# A nanobody interface with a DUF6883 domain-containing protein

## The starting interface

The starting design was a nanobody (VHH) modelled against strands and adjoining loops of a DUF6883 domain-containing protein from Pseudomonadota. All structures and effects were computational predictions, and nothing was measured in the laboratory.

Target sequence: MMPLQAVGMGHRPSAIYLPECDRLHIERAKIVDYLLSDGNGRGKAGFFRRLGFHSDRWEELADALRHQASSNPVCSQFDSPYGTRYVVEGSLLSPDGRWPPARIATVWLLESATSQRPRLITAFPA

Starting design: EVQLVESGGGLVQPGGSLTLSCAASGFAFEFWYMAWYRQAPGKKRELVAGISSDDDTNYMDSVKGRFTISRDNAKNSVYLQMNSLRAEDTAVYYCARHYSGGGGVIFGVGSWGQGTLVTVSS

The predicted pose of the binder on its target:
């Protein structure tokens, strides 16, 4: 339960990025049935839709989330016997073209036993 | 900069009540799971109560029925109403914001407040 040393605050000696950040895995159901779903995403769907994301074009959100996660350092990391959760905070480029872009947190899981690439768990406004 | 500022601690007699407040700033408060923890001298910090962005609440067993967590998104604040206080509730109470996964699962504290002391004593 101890917090990891914060990343993304001021100056740091070096930046740490997601492992395999060019191979980030996002399930279609995570986008369509969770992040853009009023029932499961609870308020998050409204946020992403206001940015111009839609279920019919789910790949736009998936690509924006991968770009956000690969373009910014990990700000928090939580280890467990079953894997490591990484948090990345940073700008989400969006179809509405807003400037500055909305800032979000993305959470990724790298399972220790079964996966070689991080998988998206959730995303929300930072 | 993320800030969590607790207030409302103090000295109270057993059976009494206190309300703790946590003023939050520097993040999109309404989308975050918020929690109260406490730490008694010589003991580990323990989760007391949590409230999701959708107002779903969870409590440790020993405070159920006595403590109520709530949030006010318009004021970026989270509260802990503590009733029927007991000596074992004596601790420093900390506000925390949590990272959470789908289904309300929490997995790590993103930020801590400075703490507010609650002393329950005759």
């Amino acid at each position: 339960m101890m917090p990891l040393q914060a990343v993304g605050m001021g100056h740091r000696p070096s930046a740490i990025y997601l492992p395999e950040c060019d191979r980030l895995h996002i399930e279609r159901a995570k986008i369509v049935d969770y992040l853009l779903s009023d029932g499961n995403g609870r308020g998050k769907a409204g946020f992403f839709r206001r940015l111009g994301f839609h279920s019919d074009r789910w790949e736009e959100l998936a690509d924006a989330l991968r770009h956000q996660a690969s373009s910014n350092p990990v700000c928090s990391q939580f280890d467990s016997p079953y894997g490591t959760r990484y948090v990345v905070e940073g700008s989400l480029l969006s179809p509405d073209g807003r400037w500055p872009p909305a800032r979000i947190a993305t959470v990724w899981l790298l399972e220790s036993a079964t996966s070689q690439r991080p998988r998206l768990i959730t995303a929300f406004p930072a | 900069e993320v800030q969590l500022v607790e207030s409302g601690g103090g000295l109270v007699q057993p059976g009494g009540s206190l309300t703790l407040s946590c003023a939050a700033s520097g993040f999109a408060f309404e989308f975050w799971y918020m929690a109260w923890y406490r730490q008694a001298p010589g003991k580990k910090r323990e989760l007391v109560a949590g409230i999701s962005s959708d107002d779903d609440t969870n409590y440790m067993d020993s405070v159920k029925g006595r403590f109520t967590i709530s949030r006010d998104n318009a004021k970026n604040s989270v509260y802990l109403q503590m009733n029927s206080l007991r000596a074992e509730d004596t601790a420093v109470y900390y506000c925390a914001r949590h990272y959470s996964g789908g289904g309300g699962v929490i997995f790590g504290v993103g930020s801590w407040g400075q703490g507010t002391l609650v002393t329950v004593s005759s």

Numbering is sequential along each chain and follows no antibody scheme. In the binder's CDR1, Ala28 and Phe31 lay against target Pro125, with Phe31 also reaching target Phe47. Trp32 rested on target Phe124 and hydrogen-bonded to the Pro125 backbone. In CDR2, Asp54 formed a salt bridge with target Arg42. In CDR3, Tyr99 covered target Ser76, Phe78 and Val87, while Phe107 met target Phe78, Arg85 and Val107. All substitutions were in the binder.

## CDR1 and the CDR2 rim

In our computational screen, p.Ser53Asp + p.Val105Ile was predicted to strengthen binding. Neither original residue had a steady target contact. In the shifted pose, Asp53 grazed target Lys44, while Ile105 remained free. A carboxylate near lysine may have been favorable, although the substitutions were not tested separately. This mutant became the current lead.

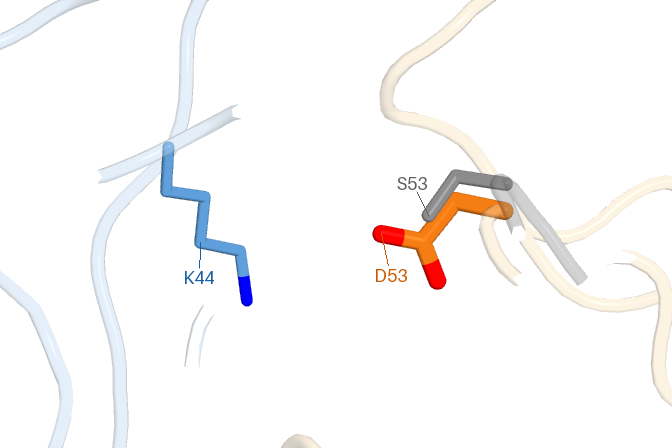
Binder p.Ser53Asp beside target Lys44, with the old side chain gray, the new one orange and the target blue. Only one of the repeated predictions is pictured each time, with dashes for its possible hydrogen bonds; some don't hold up in repeat predictions, and the text doesn't count them.

The mutant p.Phe31Asp + p.Trp32Thr appeared to impair predicted binding severely. In the current lead, Phe31 lay against target Gly43, Lys44 and Pro125, and Trp32 engaged target Phe124 and the Pro125 backbone. The mutant could not be placed reliably, probably because small polar side chains could not cover the surface that the rings had buried.

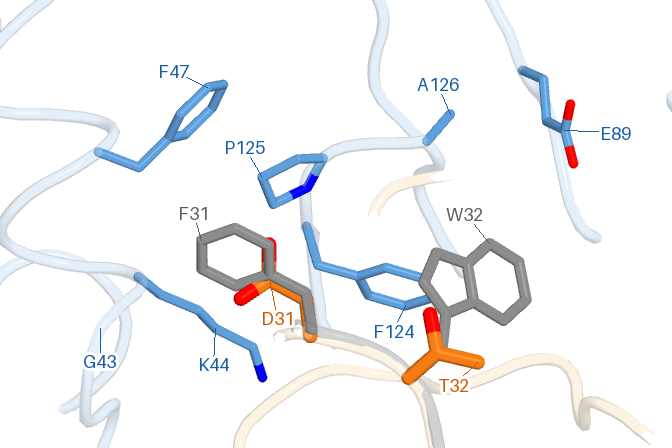
Binder p.Phe31Asp + p.Trp32Thr laid onto the earlier pose, with target Gly43, Lys44, Phe124 and Pro125.

The p.Ala28Ser + p.Gly110Ser change seemed to do essentially nothing to modelled binding and was not kept. Ser28 preserved alanine's contacts with target Pro125 and Ala126 and added a hydrogen bond to the Ala126 backbone, while binder position 110 stayed out of contact. Elsewhere, binder Asp54 lost its salt bridge and Phe107 left target Val87, possibly offsetting the new bond.

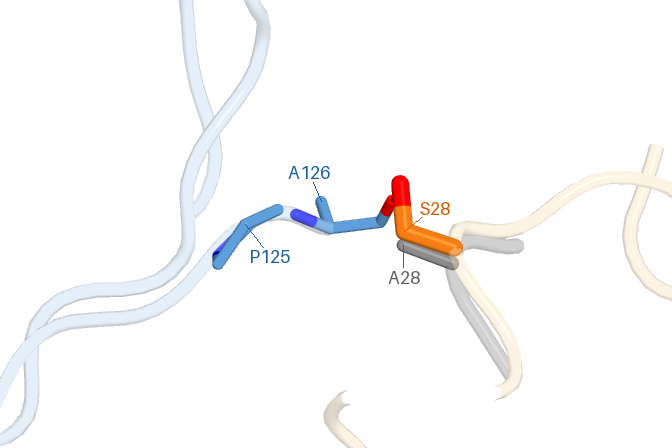
Binder p.Ala28Ser with target Pro125 and Ala126.

## CDR3 and the target's strands

In our screen, p.Phe27Trp + p.Tyr99Ile was predicted to weaken binding greatly. Phe27 had only skimmed target Ala126, whereas Tyr99 had packed against target Ser76, Phe78 and Val87 and hydrogen-bonded to Ser76 and Glu89. No dependable pose emerged. Isoleucine lacks both ring and hydroxyl, making it the likelier cause, though the bulkier Trp27 could have contributed.

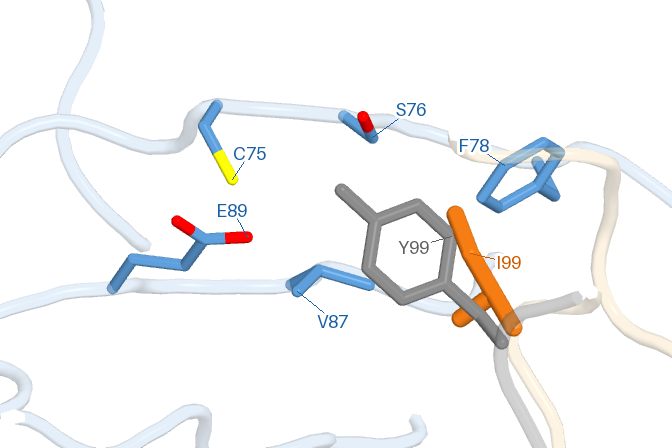
Binder p.Tyr99Ile laid onto the earlier pose, with target Ser76, Phe78, Val87 and Glu89.

The mutant p.Asp54Ser + p.Phe107Pro appeared to impair computed binding. Ser54 reduced the salt bridge with target Arg42 to a glancing contact. Phe107 had spanned target Phe78, Arg85, Val87 and Val107, but proline retained only Phe78, and the pose moved. Lost charge, reduced packing or proline's backbone constraint could each have been responsible.

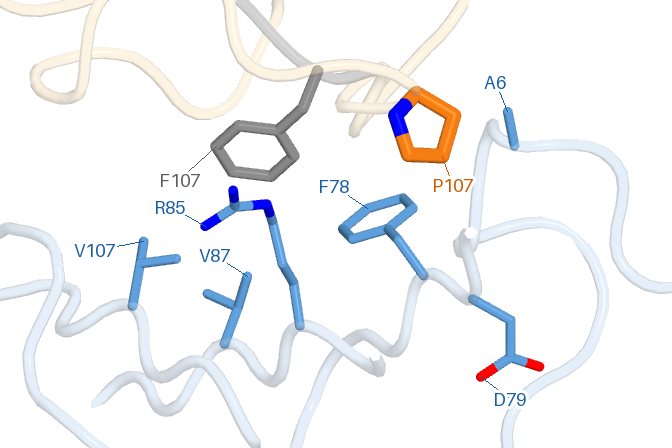
Binder p.Phe107Pro with target Phe78, Arg85, Val87 and Val107.

The p.Phe107Tyr change seemed to hurt predicted binding. Tyrosine still met target Phe78, Arg85 and Val107, but lost Val87 as the binder shifted. Because only a hydroxyl had been added, this largely nonpolar patch probably accommodated the extra polarity or length poorly.

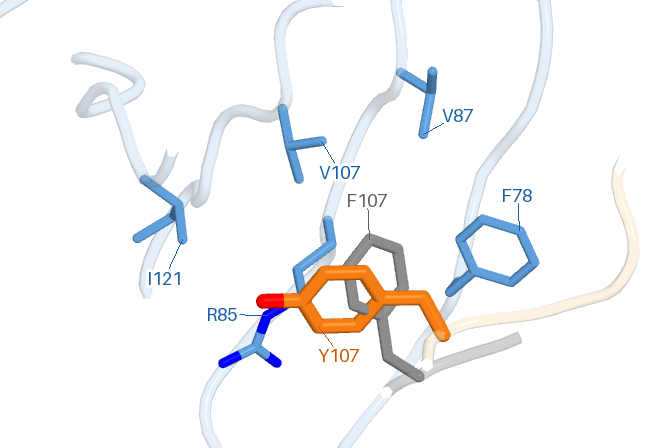
Binder p.Phe107Tyr with target Phe78, Arg85, Val87, Val107 and Ile121.

In the screen, p.Tyr99His + p.Gly108Tyr was predicted to weaken binding sharply. The mutant had no trustworthy pose. Histidine may have been too short to reproduce tyrosine's bonds to target Ser76 and Glu89. A large ring replacing Gly108, which had just brushed target Phe78, might also have crowded the loop.

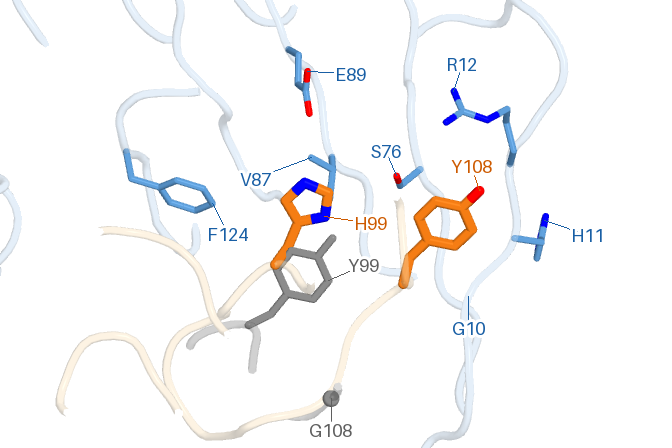
Binder p.Tyr99His + p.Gly108Tyr with target residues including His11, Ser76, Val87 and Glu89.

The mutant p.Tyr99Leu + p.Ser100Gln appeared to impair modelled binding heavily. Ser100 had sat at the fringe of target Val107, Thr122 and Phe124, and the new contacts could not be assigned with confidence. Leucine preserved hydrophobicity but could not supply tyrosine's side-chain hydrogen bonds, and glutamine may have needed more room than was available.

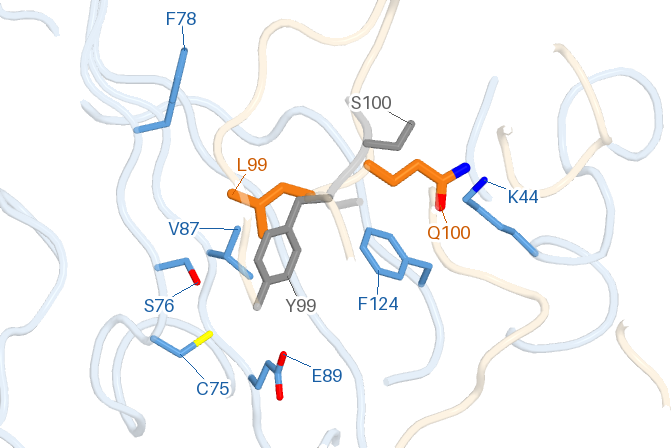
Binder p.Tyr99Leu + p.Ser100Gln with target Ser76, Phe78, Val87, Glu89 and Phe124.

The p.Tyr99Gln change seemed to hurt predicted binding badly. Here the loss of tyrosine alone left the binder without a reliable pose. Glutamine can form hydrogen bonds but offers no ring to target Phe78 and Val87, suggesting that the site required aromatic packing and a well-placed polar group together.

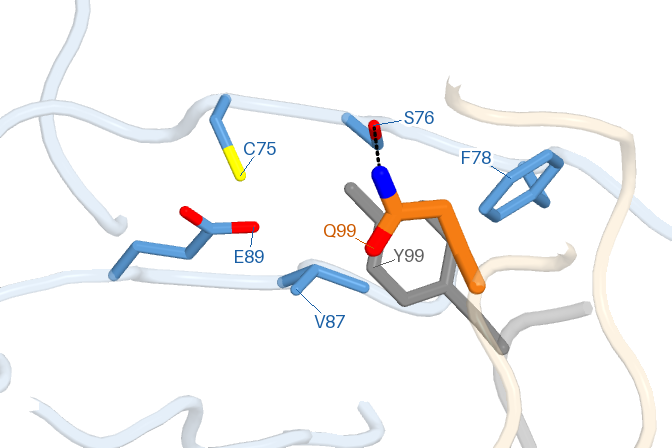
Binder p.Tyr99Gln with target Cys75, Ser76, Phe78, Val87 and Glu89.

## The surroundings of target Phe78

In our screen, p.Asp54Glu + p.Phe107Val was predicted to strengthen binding. Glu54 exchanged the salt bridge with target Arg42 for a hydrogen bond to the target Gly41 backbone. Binder Val107 kept target Phe78 and Arg85 but gave up target Val87 and Val107, and the altered pose brought binder Ser100 against target Phe124. A compact nonpolar residue may have let CDR3 settle differently, but neither substitution could be credited alone. Both entered the current lead.

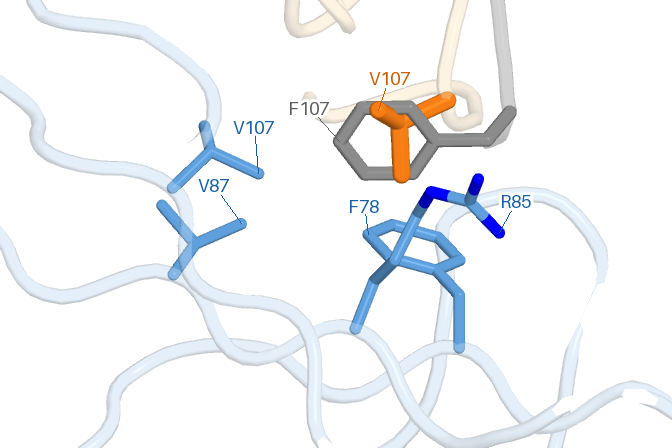
Binder p.Phe107Val with target Phe78, Arg85, Val87 and Val107.

The mutant p.Gly108Leu appeared to impair predicted binding. Glycine had lightly touched target Phe78, and leucine merely grazed target Ser76. As the pose shifted, binder Tyr99 gained target Ala105 and binder Ile105 gained target Arg85. However, binder Tyr99 and Val107 both left Phe78, and Ser100 left target Phe124. Glycine's small size or flexibility probably helped its neighbors pack.

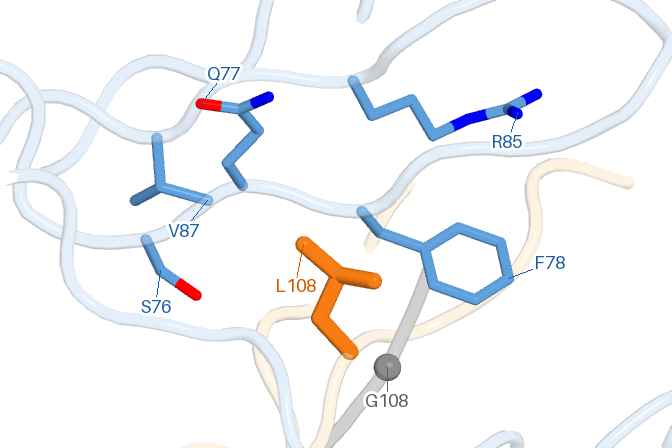
Binder p.Gly108Leu with target Ser76, Gln77, Phe78, Arg85 and Val87.

The p.Tyr99Asp + p.Gly110Pro change seemed to hurt computed binding severely. Tyr99 had covered target Ser76, Phe78 and Val87 and bonded to Glu89, while Gly110 had no stable partner. No credible pose remained. Aspartate would be expected to forfeit that packing and repel Glu89, and proline may additionally have distorted the loop.

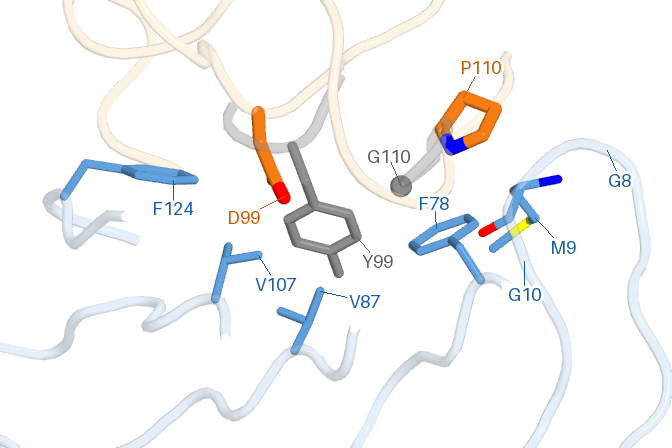
Binder p.Tyr99Asp + p.Gly110Pro laid onto the earlier pose, with target Gly8, Phe78, Val87 and Phe124.

In the screen, p.Val109Ile was predicted to weaken binding. Valine had made marginal contact with target Gly8 and Phe78, whereas isoleucine settled against Gly8. The binder moved, bringing its Tyr99 to target Cys75 and Ala105 and its Ile105 to target Arg85, but separating Tyr99 from Phe78. The extra methyl group may have nudged the loop unfavorably, though the contacts did not clearly explain the decline.

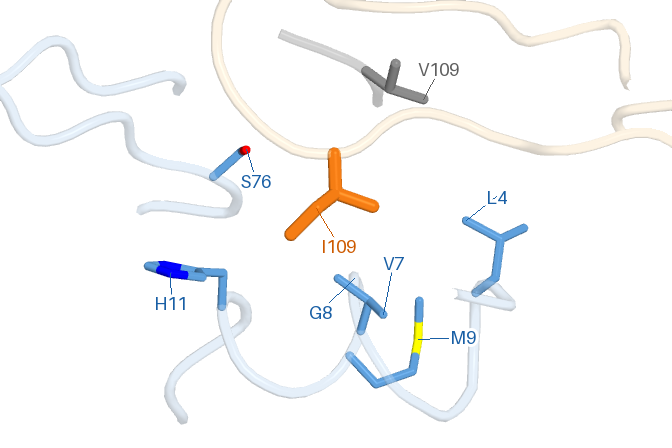
Binder p.Val109Ile with target Val7, Gly8, Met9 and Ser76.

## Peripheral positions in CDR2 and CDR3

The mutant p.Asp56Arg + p.Ile106Pro appeared to improve predicted binding and became the current lead. Neither position contacted the target steadily before or after, and binder Phe31 lost its packing against target Lys44, so the contacts did not account for the gain. Proline may have stiffened CDR3 in a useful shape, or arginine may have altered the local electrostatics.

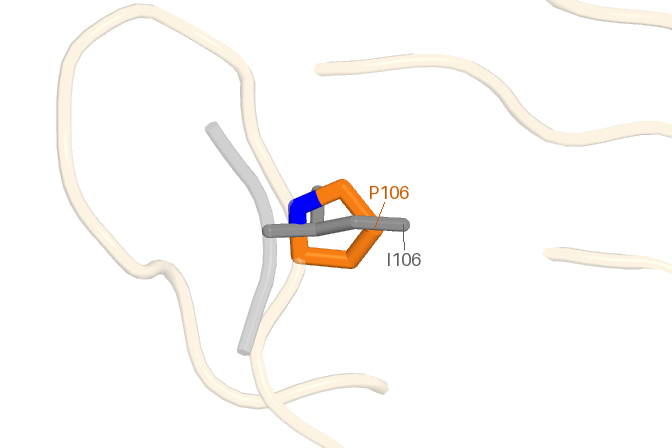
Binder p.Ile106Pro, with no target residue near enough to draw.

The p.Gly110Ala change seemed to help modelled binding and was carried forward. Like glycine, alanine had no lasting target contact, but the pose shifted. Binder Phe31 gained target Lys44 and Phe124, and binder Asp53 formed a salt bridge with Lys44. Meanwhile, binder Ala28 lost its backbone bond to target Ala126, and binder Glu54 left target Gly41. A small nonpolar side chain may have gently restrained the loop. Serine and proline had brought no gain here, but each had been paired with another substitution.

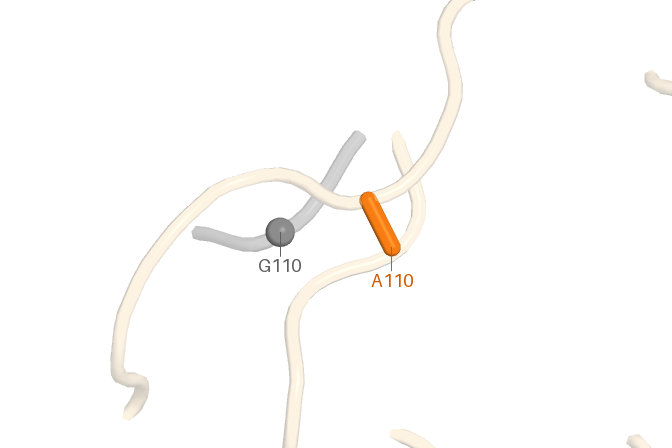
Binder p.Gly110Ala, with no target residue within drawing range.

## The interface as a whole

The best design overall carried p.Ser53Asp + p.Asp54Glu + p.Asp56Arg + p.Val105Ile + p.Ile106Pro + p.Phe107Val + p.Gly110Ala. It was predicted to bind far better than the starting design, and its interface was modelled with confidence.

Final design: EVQLVESGGGLVQPGGSLTLSCAASGFAFEFWYMAWYRQAPGKKRELVAGISDEDRTNYMDSVKGRFTISRDNAKNSVYLQMNSLRAEDTAVYYCARHYSGGGGIPVGVASWGQGTLVTVSS

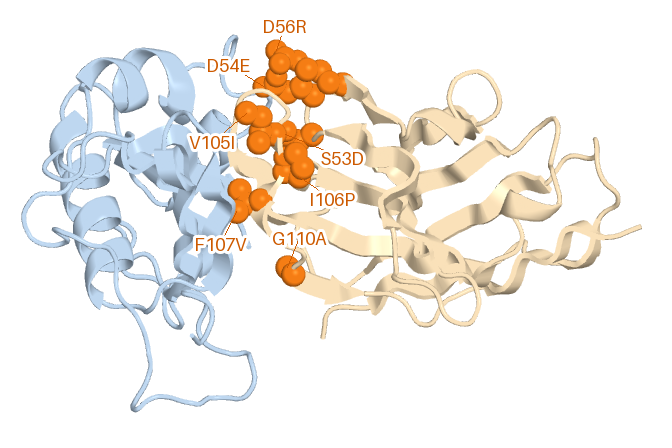
The whole final complex, with the target pale blue, the binder pale orange and side chains differing from the start as orange spheres.

The predictions favored an aromatic core. Binder Tyr99 finally lay against target Cys75, Ser76, Val87, Ala105 and Phe124 and hydrogen-bonded to Glu89. Binder Phe31 and Trp32, tested only as a pair, covered the region around target Phe124 and Pro125, flanked by the small Ala28 and Ser100. At the rim, acidic binder residues complemented the target's basic ones, with Asp53 bridging to Lys44, Asp55 bridging to Arg42 and Glu54 resting against Arg42.

Further along CDR3, the predictions favored a nonpolar residue at binder position 107, where valine met target Ser76, Gln77, Phe78 and Val87, followed by Gly108, Val109 and Ala110. The backbones of binder Gly101 and Gly108 hydrogen-bonded to target Arg85 and Ser76, respectively. Within the binder, the predictions argued against replacing Tyr99, exchanging the Phe31 and Trp32 rings for small polar groups, placing tyrosine or possibly proline at 107, and adding bulk at 108 or 109.